The target is a DUF4232 domain-containing protein from an unclassified Streptomyces.

Target sequence: MDCTEDLLTVVVKKVSSPVNHLLIEAVNKGSRTCVLYEFPYMRFTADREEPVEPVEDSSPNAVVTLVPGATAYAGVTTASTDGSGAASGHRATTFGLVMLTEEDGGDQTEAQIPLPGGSLYVEDDSARVTYWQVSRGDALMW

Starting minibinder sequence: MEYRGYRYEVLSVEPIEARGRISYLFVVFAESLDEDEDEEIVYYMPALPEDARYSLEEKERRFLEYLREYERLRRRGQ

Predicted structure:
């Protein structure tokens, strides 16, 4: 069965290392094993912006499955460190997050929900999200 | 409210719509009470529709129940 929003507790953390990163944790709160597809589908601002692009090289060798209580991780780069994305920079206060399923391609409108810390600087051209990982370290190495 | 080393602030219980279905989420800010930790967190935790209509105090009690269950599930899933 697919890991959908009603089966997951999602925790988004603003991490101090690496800089300009968020960590997304998804925990299966359901009673059955579910499957996480690809990467978290997300946008930092409303409706008209393209979703955050995935880091294709982070794709795992095997589909990520979560037994009840297990955690998957995704890392989000929010901005460059060399100024290369500055023209696309803005301060975001919310983001949208949807779980991809086997049947859904992910181009959905979703409710915007608050970011940790209330706001953060985001460069739309630099922002990237990893595929789901089974460890925190693998999620944050990108 | 404070619980096991963290301060929690329930911001809202939000309806979200995905795949033609409406779900509800607790949206809860958390920060560590340990001054040596600089950890800012938001929880997005599945909720019931009636949780959206509770007073703030009642929302906090409901969230704590969900948080305790979540912590138990995480320990068992390790």
């Amino acid at each position: 069965m697919d890991c959908t929003e009603d089966l997951l507790t999602v925790v988004v953390k603003k991490v101090s290392s690496p800089v300009n990163h968020l960590l997304i944790e998804a925990v299966n709160k359901g009673s059955r094993t579910c499957v996480l597809y690809e990467f978290p589908y997300m946008r930092f601002t409303a409706d008209r912006e393209e979703p955050v692009e995935p880091v294709e090289d982070s794709s795992p060798n095997a589909v990520v499955t979560l037994v009840p209580g297990a955690t998957a991780y995704a890392g989000v780069t929010t901005a460059s460190t060399d100024g290369s994305g500055a023209a696309s920079g803005h301060r975001a206060t919310t983001f949208g997050l949807v779980m991809l399923t086997e049947e859904d391609g992910g181009d959905q409108t979703e409710a915007q929900i608050p970011l940790p810390g209330g706001s953060l600087y985001v460069e739309d051209d630099s922002a990237r999200v990893t595929y789901w990982q089974v460890s925190r370290g693998d999620a944050l190495m990108w | 409210m404070e619980y096991r080393g963290y301060r929690y602030e329930v911001l809202s219980v939000e309806p979200i719509e995905a795949r033609g279905r409406i779900s509800y989420l607790f949206v809860v800010f958390a920060e560590s009470l340990d001054e040596d930790e600089d950890e800012e967190i938001v929880y997005y935790m599945p909720a019931l529709p009636e949780d959206a209509r509770y007073s703030l105090e009642e929302k906090e009690r409901r969230f704590l129940e969900y948080l305790r269950e979540y912590e138990r599930l995480r320990r068992r899933g390790q």

All structures and outcomes here are computed rather than measured, so every statement about binding is a prediction.

## Trial 1

Met45→Leu changes a residue in the binder's fourth strand that lies against target Thr9. The variant underperforms the starting design in silico and is set aside.

Leucine still reaches target Thr9, but the binder's neighbouring Pro46 loses touch with target Asp6. Both side chains are hydrophobic, so the likely issue is shape: branched leucine may fit less easily than flexible methionine.

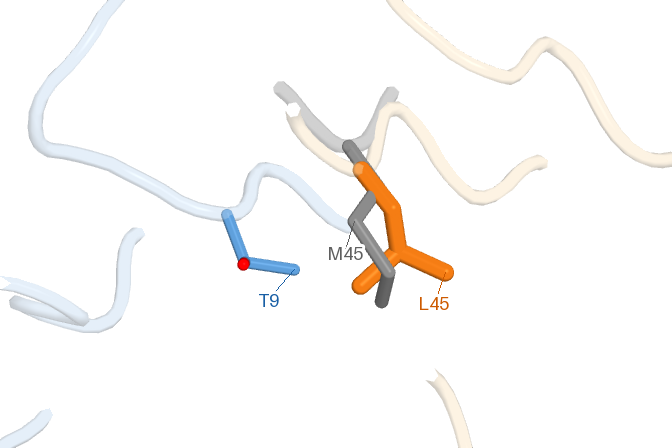
Met45→Leu beside target Thr9, with the old side chain in gray, the new one in orange and target residues in blue. Only one of the repeated predictions is pictured each time, with dashes for its possible hydrogen bonds; the text counts only contacts that most of the models share.

## Trial 2

Glu40→Ser shortens a fourth-strand residue that touches target Gly117 and holds target Lys14 by both a salt bridge and a backbone hydrogen bond. The ranking is about level, and the starting design stays.

Serine keeps the backbone bond, loses the salt bridge and meets target Pro116 instead of Gly117. The charge pair seems dispensable, perhaps because water competes for it.

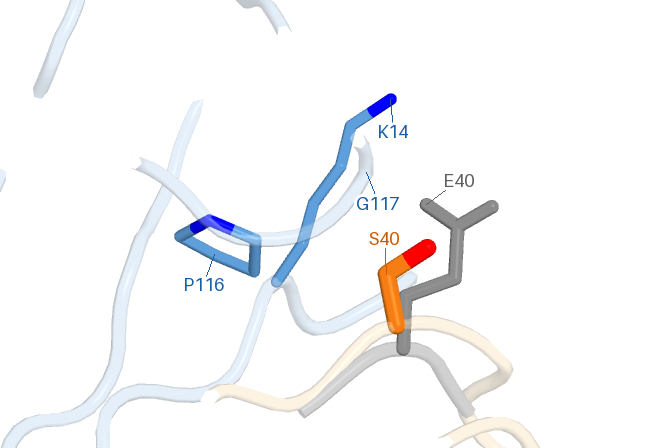
Glu40→Ser with target Lys14, Pro116 and Gly117.

## Trial 3

Ala18→Lys lengthens a second-strand residue that only grazes target Glu5 and Gln108. It outperforms the starting design in silico and becomes the best design so far.

Lysine forms a salt bridge with target Glu5, hydrogen-bonds to target Gln108 and the Met99 backbone, and leans on target Thr4. It takes over the Glu5 and Met99 interactions from binder Arg19, while binder Glu17 gains backbone bonds to target Thr109. A long, positive side chain probably suits this acidic, polar patch and helps seat the strand.

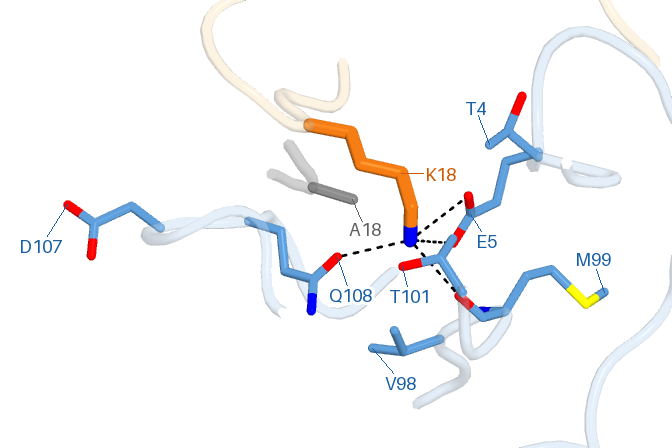
Ala18→Lys with target Thr4, Glu5, Met99 and Gln108.

## Trial 4

Glu40→Thr, Pro46→Lys and Tyr70→Phe come together. Glu40 now lies by target Pro116 and Gly117, Pro46 meets target Asp6, Leu8 and Lys29, and Tyr70, on the second helix, covers target Thr9, Val11 and Val27. The variant ranks far lower and is dropped.

The complex cannot be modelled reliably, so there are no new contacts to read. A lysine near target Lys29 might be repelled, but no substitution is isolated.

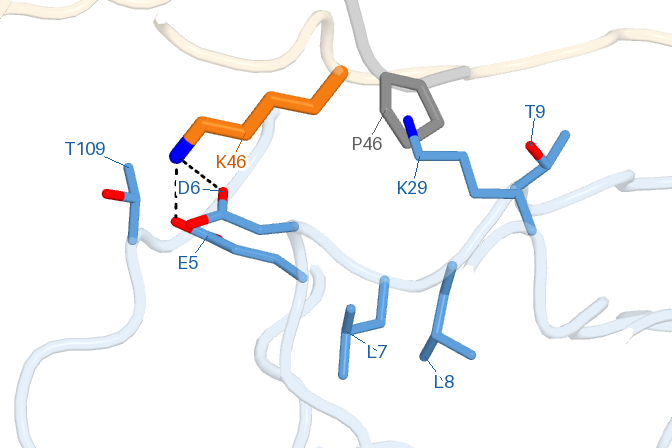
Pro46→Lys with target Asp6, Leu8, Thr9 and Lys29.

## Trial 5

Glu40→Thr returns with Tyr66→Arg and Gly77→Leu, both in the second helix. Glu40 hydrogen-bonds to the target's Gly117 backbone, Tyr66 has no lasting contact, and Gly77 skims target Gly69. In silico, the trio underperforms by a wide margin and is discarded.

Leu77 reaches target Pro68 and Gly69, Thr40 keeps only target Pro116, and Arg66 engages nothing. Binder Tyr70 loses target Val11, and binder Arg74 loses its salt bridge to target Glu25, suggesting a disturbed helix.

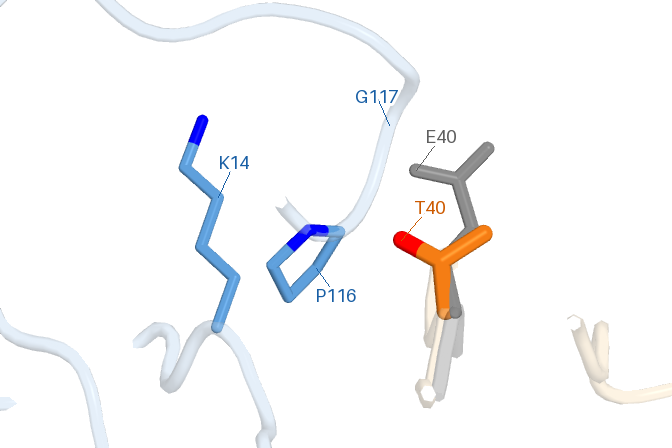
Glu40→Thr with target Lys14, Pro116 and Gly117.

## Trial 6

This trial combines Glu17→Arg, Ile41→Leu and Leu48→Glu. Glu17 bonds to target Thr109 through the backbone, Ile41 rests against target Lys13, and Leu48 sits in a loop without persistent target contact. The combination ranks higher and is carried forward as the best design so far.

All three positions keep their previous roles, and binder Tyr70 loses target Val11, so the contacts do not explain the gain. Arginine may suit the surroundings of acidic target Asp107, but the credit cannot be divided.

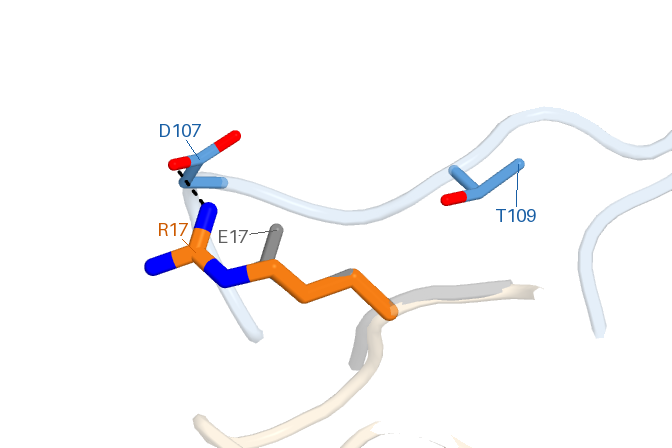
Glu17→Arg with target Asp107 and Thr109.

## Trial 7

Arg17→Glu is joined by Phe29→Ile and Arg74→Glu. Arg17 pairs with target Thr109, third-strand Phe29 stays clear of the target, and helical Arg74 lies on target Val27 while forming a salt bridge with target Glu25. The design ranks far lower and is not kept.

Glu17 retains the backbone bonds and Ile29 makes no contact, but Glu74 merely brushes target Gly69. The lost salt bridge is a plausible cost, as is added negative charge facing an acidic target.

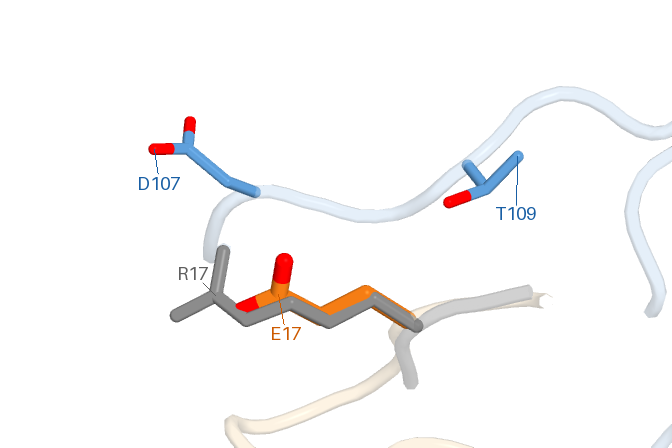
Arg17→Glu with target Asp107 and Thr109.

## Trial 8

Ile16→Leu alters a second-strand contact with target Glu5 and Thr109. Alongside it, Leu73→Asp and Arg74→Trp replace helix residues touching target Lys29 and Gly69, and target Glu25 and Val27, respectively. The set heavily underperforms the best design so far in silico.

Leu16 keeps its partners and adds target Ala111. Neither Asp73 nor Trp74 holds the target, however, and binder Tyr70 leaves target Thr9. Loss of the helix's grip is the likeliest explanation.

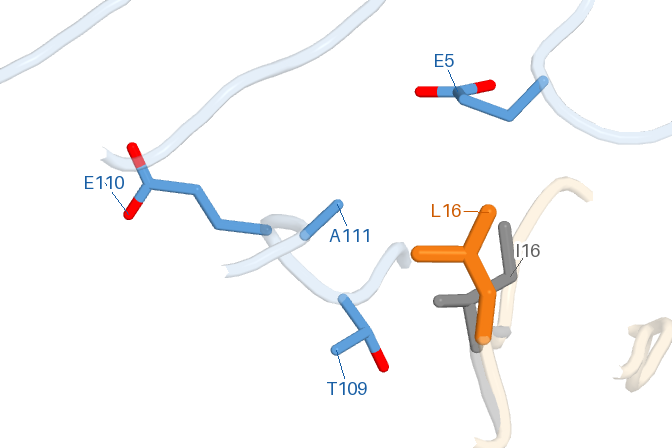
Ile16→Leu with target Glu5, Thr109 and Ala111.

## Trial 9

Tyr44→Val removes a fourth-strand ring that touches target Val10, Ala111 and Ile113, at a position whose backbone pairs with that Val10. The two designs rank about equally, so Tyr44 stays.

Valine preserves the backbone pairing and the contact with target Ile113. A smaller, strand-favoring hydrophobic residue apparently suffices here.

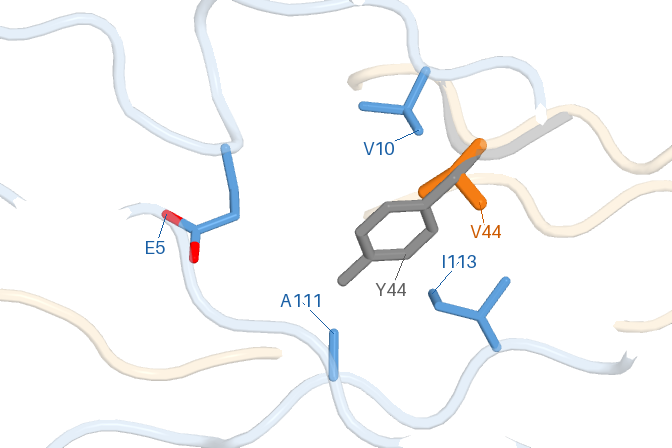
Tyr44→Val with target Val10, Ala111 and Ile113.

## Trial 10

The substitutions are Arg17→Met, Pro46→Leu and Arg74→Glu. The old residues engage, in turn, target Thr109, the target's Asp6, Leu8 and Lys29 cluster, and target Glu25 and Val27. This variant ranks far lower and is abandoned.

Met17 loses the backbone bonds, and Leu46 finds no stable partner. Glu74 gains a salt bridge to target Lys13 but sits near the like-charged target Glu25. One new charge pair seems unable to offset damage at several sites.

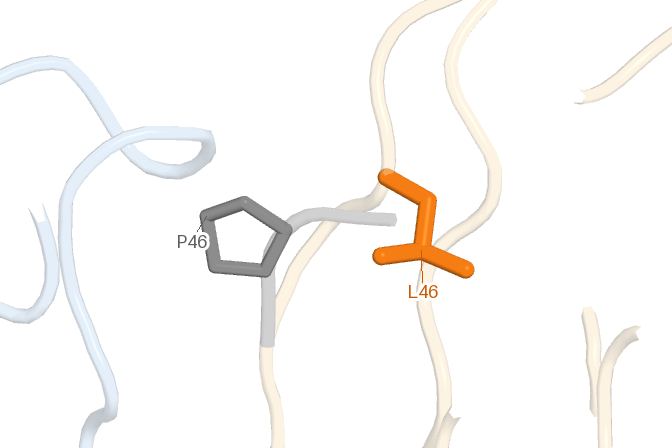
Pro46→Leu, with the old binder laid onto the new pose and no target residue close enough to draw.

## Trial 11

Glu40→Val, Val42→Lys and Tyr70→Arg are tested together. Glu40 borders target Pro116 and Gly117, Val42 pairs with the target's Val12 backbone and touches its Pro114 and Pro116, and Tyr70 covers target Thr9 and Val27. The result underperforms severely in silico and is rejected.

No trustworthy arrangement of the two proteins emerges. Placing two charges against largely nonpolar surfaces may be the cause, though this is untested individually.

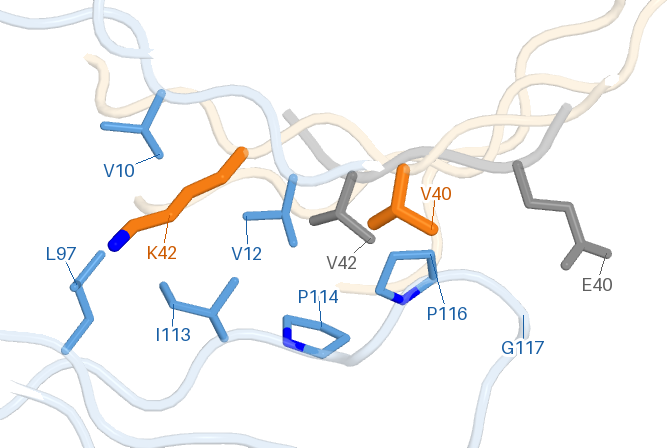
Val42→Lys and Glu40→Val, laid onto the earlier design's pose, with target Val12, Pro114, Pro116 and Gly117.

## Trial 12

Ile16→Val, Leu25→Ile and Glu40→Ile each install a side chain branched next to the backbone. Ile16 and third-strand Leu25 both touch target Glu5, while Glu40 meets target Pro116 and Gly117. The variant ranks far below the best design so far.

Val16 keeps only target Thr109, Ile25 scarcely reaches target Glu5, and Ile40 retains both neighbours. Looser packing around that glutamate, the salt-bridge partner of binder Lys18, may be responsible.

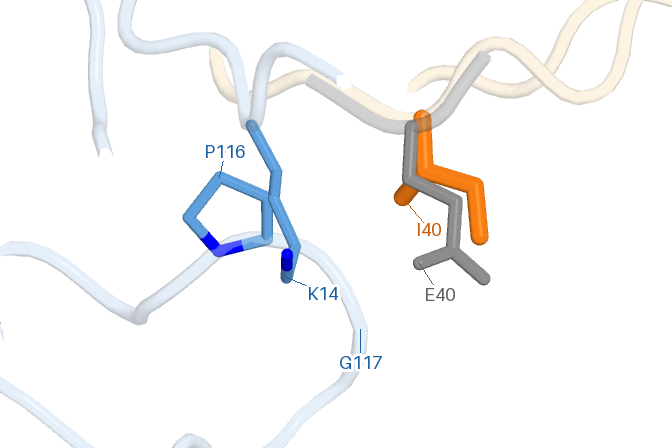
Glu40→Ile with target Lys14, Pro116 and Gly117.

## Trial 13

Leu73→Ser acts alone on the helix residue that rests against target Lys29 and Gly69. It underperforms in silico, and leucine is retained.

Serine loses target Lys29 and hardly reaches target Gly69. Leucine probably supplies the nonpolar bulk needed to lie along the lysine's hydrocarbon stem, which also fits the failure of Asp73 to make contact in trial 8.

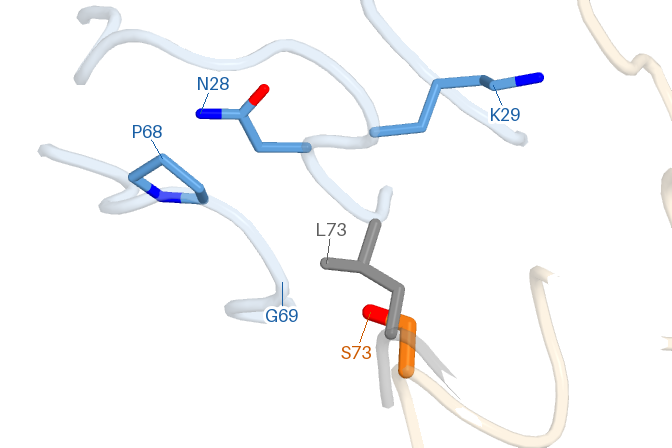
Leu73→Ser with target Asn28, Lys29, Pro68 and Gly69.

## Trial 14

Lys18→Gly and Arg19→Leu accompany Pro46→Lys. Lys18 anchors the polar network around target Glu5, loop residue Arg19 touches target Thr101 and forms a salt bridge with target Asp2, and Pro46 meets target Asp6, Leu8 and Lys29. The design ranks far lower and goes no further.

The binder shifts on the target. Gly18 and Leu19 make only glancing contacts, Lys46 moves against target Glu5, and binder Arg17 unpairs from target Thr109. Removing both positive anchors probably frees this end of the strand.

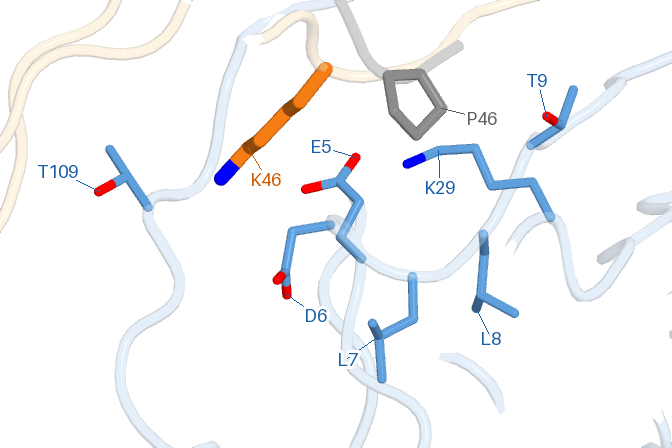
Pro46→Lys with target Glu5, Asp6, Leu8 and Lys29.

## Trial 15

Next come Ile16→Gln, Tyr43→Asp and Arg74→Leu. Ile16 touches target Glu5 and Thr109, fourth-strand Tyr43 lies over target Val11, and Arg74 engages target Glu25 and Val27. In silico, they greatly underperform the best design so far.

The predicted placement is too uncertain to interpret. Two hydrophobic residues turn polar and a salt-bridge partner disappears, and any of these could matter.

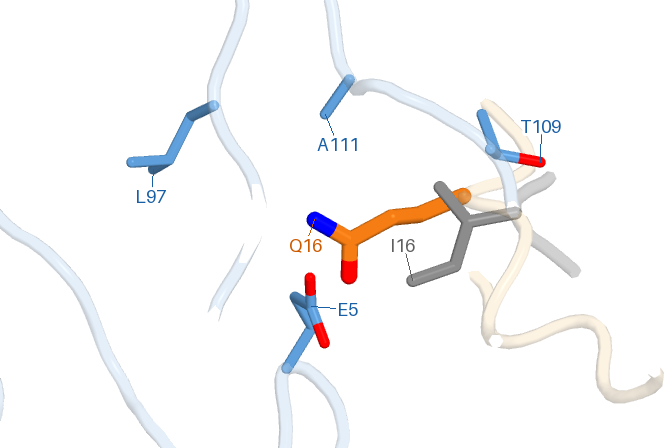
Ile16→Gln, laid onto the earlier design's pose, with target Glu5, Leu97, Thr109 and Ala111.

## Trial 16

Tyr43→Glu changes only the ring covering target Val11. The variant ranks far lower, so tyrosine remains.

Glutamate still touches target Val11 and also reaches target Thr9, while binder Tyr44 trades target Ala111 for Leu97. Contact alone is evidently insufficient: a carboxylate against a nonpolar surface probably sheds water without finding a compensating charge. Asp43 in trial 15 may have paid the same price.

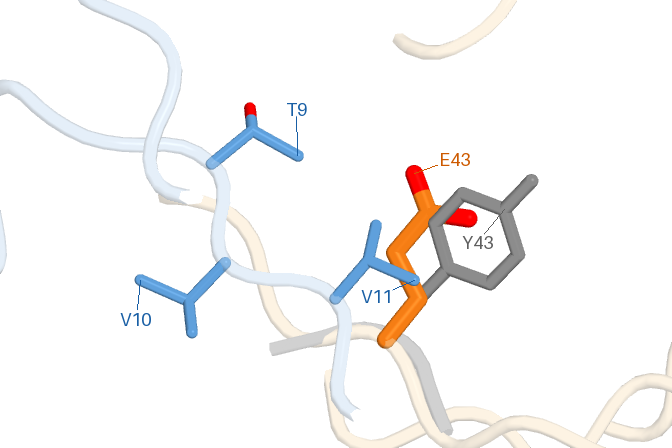
Tyr43→Glu with target Thr9, Val10 and Val11.

## Trial 17

Lys18→Pro, Met45→Glu and Tyr70→Pro replace the salt-bridge partner of target Glu5, a contact with target Thr9, and the ring over target Thr9 and Val27. The combination underperforms by a large margin in silico and is left behind.

Glu45 gains a hydrogen bond to target Thr9 and a salt bridge to target Lys29. Pro18, though, keeps only target Thr4, Pro70 just skims target Lys29, and binder Arg17 loses its backbone bonds. Proline lacks an amide hydrogen and may distort both strand and helix.

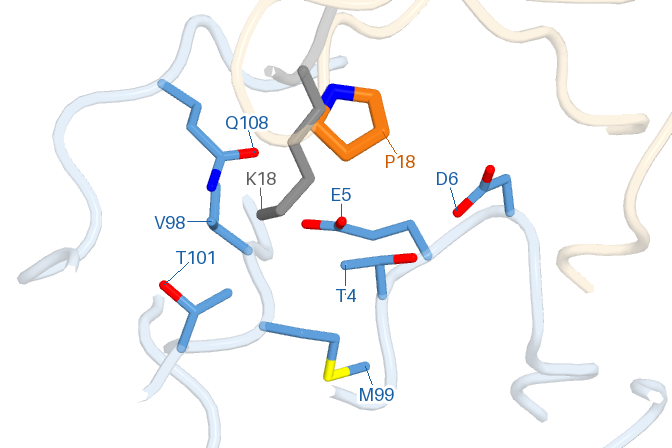
Lys18→Pro with target Thr4, Glu5, Met99 and Gln108.

## Trial 18

Arg17→Ile, Arg19→His and Leu25→Tyr are made at once. Arg17 pairs with target Thr109, Arg19 holds target Asp2 and Thr101, and Leu25 touches target Glu5. The variant ranks lower and is not adopted.

Ile17 preserves the pairing, and Tyr25 adds hydrogen bonds to the backbone of target Glu5 and Asp6. His19 loses the salt bridge, only brushing target Gly105 and Asp107. Giving up two positive charges near acidic loops may outweigh the new bonds.

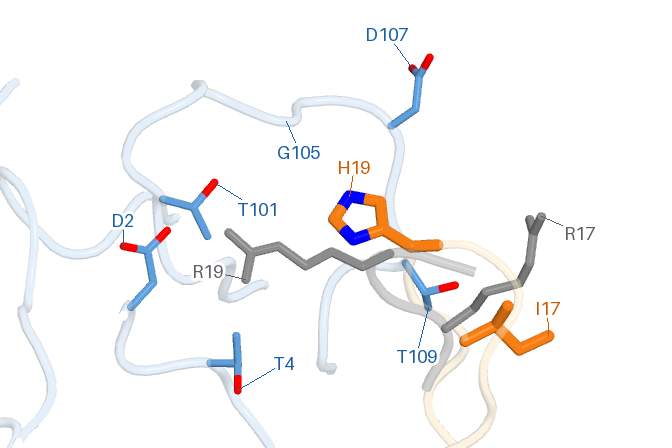
Arg19→His and Arg17→Ile with target Asp2, Thr101, Asp107 and Thr109.

## Trial 19

Leu11→Val, Ile16→Ser and Ser23→Asn affect the second and third strands. Leu11 touches target Pro114, Ile16 meets target Glu5 and Thr109, and Ser23 grazes target Asp6. The set ranks far lower, leaving the best design so far unchanged.

Ser16 and Asn23 both hydrogen-bond to target Glu5, but Val11 falls short of the target and binder Arg17 unpairs from target Thr109. The added polar bonds seem a poor exchange for hydrophobic packing and strand pairing.

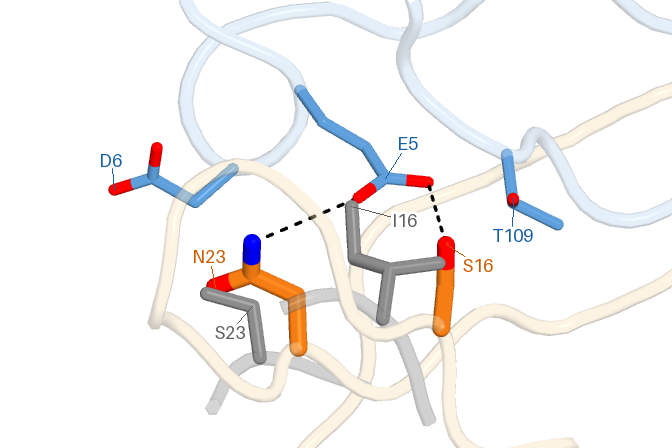
Ile16→Ser and Ser23→Asn with target Glu5, Asp6 and Thr109.

## What the predictions favor

The best design overall comes from trial 6 and carries Glu17→Arg, Ala18→Lys, Ile41→Leu and Leu48→Glu. It ranks far higher than the starting design, with a confidently predicted interface.

Final sequence: MEYRGYRYEVLSVEPIRKRGRISYLFVVFAESLDEDEDEELVYYMPAEPEDARYSLEEKERRFLEYLREYERLRRRGQ

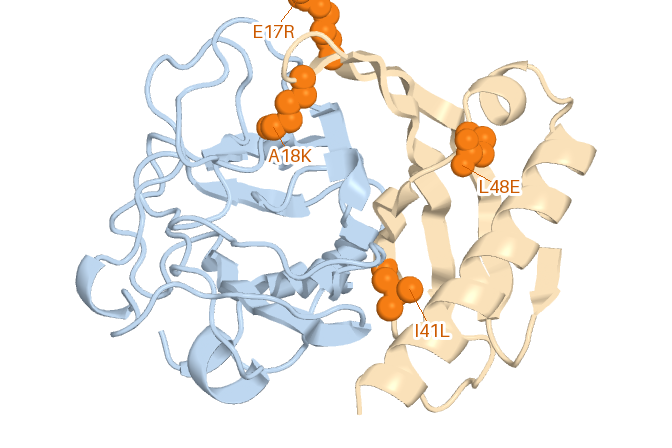
The whole final complex, with the target in pale blue, the binder in pale orange and side chains that differ from the start as orange spheres.

The predictions favor a binder that pairs its backbone with the target at positions 42 and 44, against target Val12 and Val10, and at position 17, against target Thr109. Single substitutions support long, positive Lys18 beside target Glu5, aromatic Tyr43 over target Val11, flexible Met45 on target Thr9, and nonpolar Leu73 against target Lys29. Position 40 tolerates serine and position 44 valine, without gain.

Less directly, the combined substitutions favor keeping the binder's Arg19 and Arg74 opposite target Asp2 and Glu25, along with its packing residues Leu11, Ile16, Leu25, Val42, Pro46 and Tyr70. The predictions discourage charges over the target's nonpolar strand surface, shortened hydrophobic anchors, new prolines in the contacting strand or helix, and extra polar bonds bought at the expense of backbone pairing.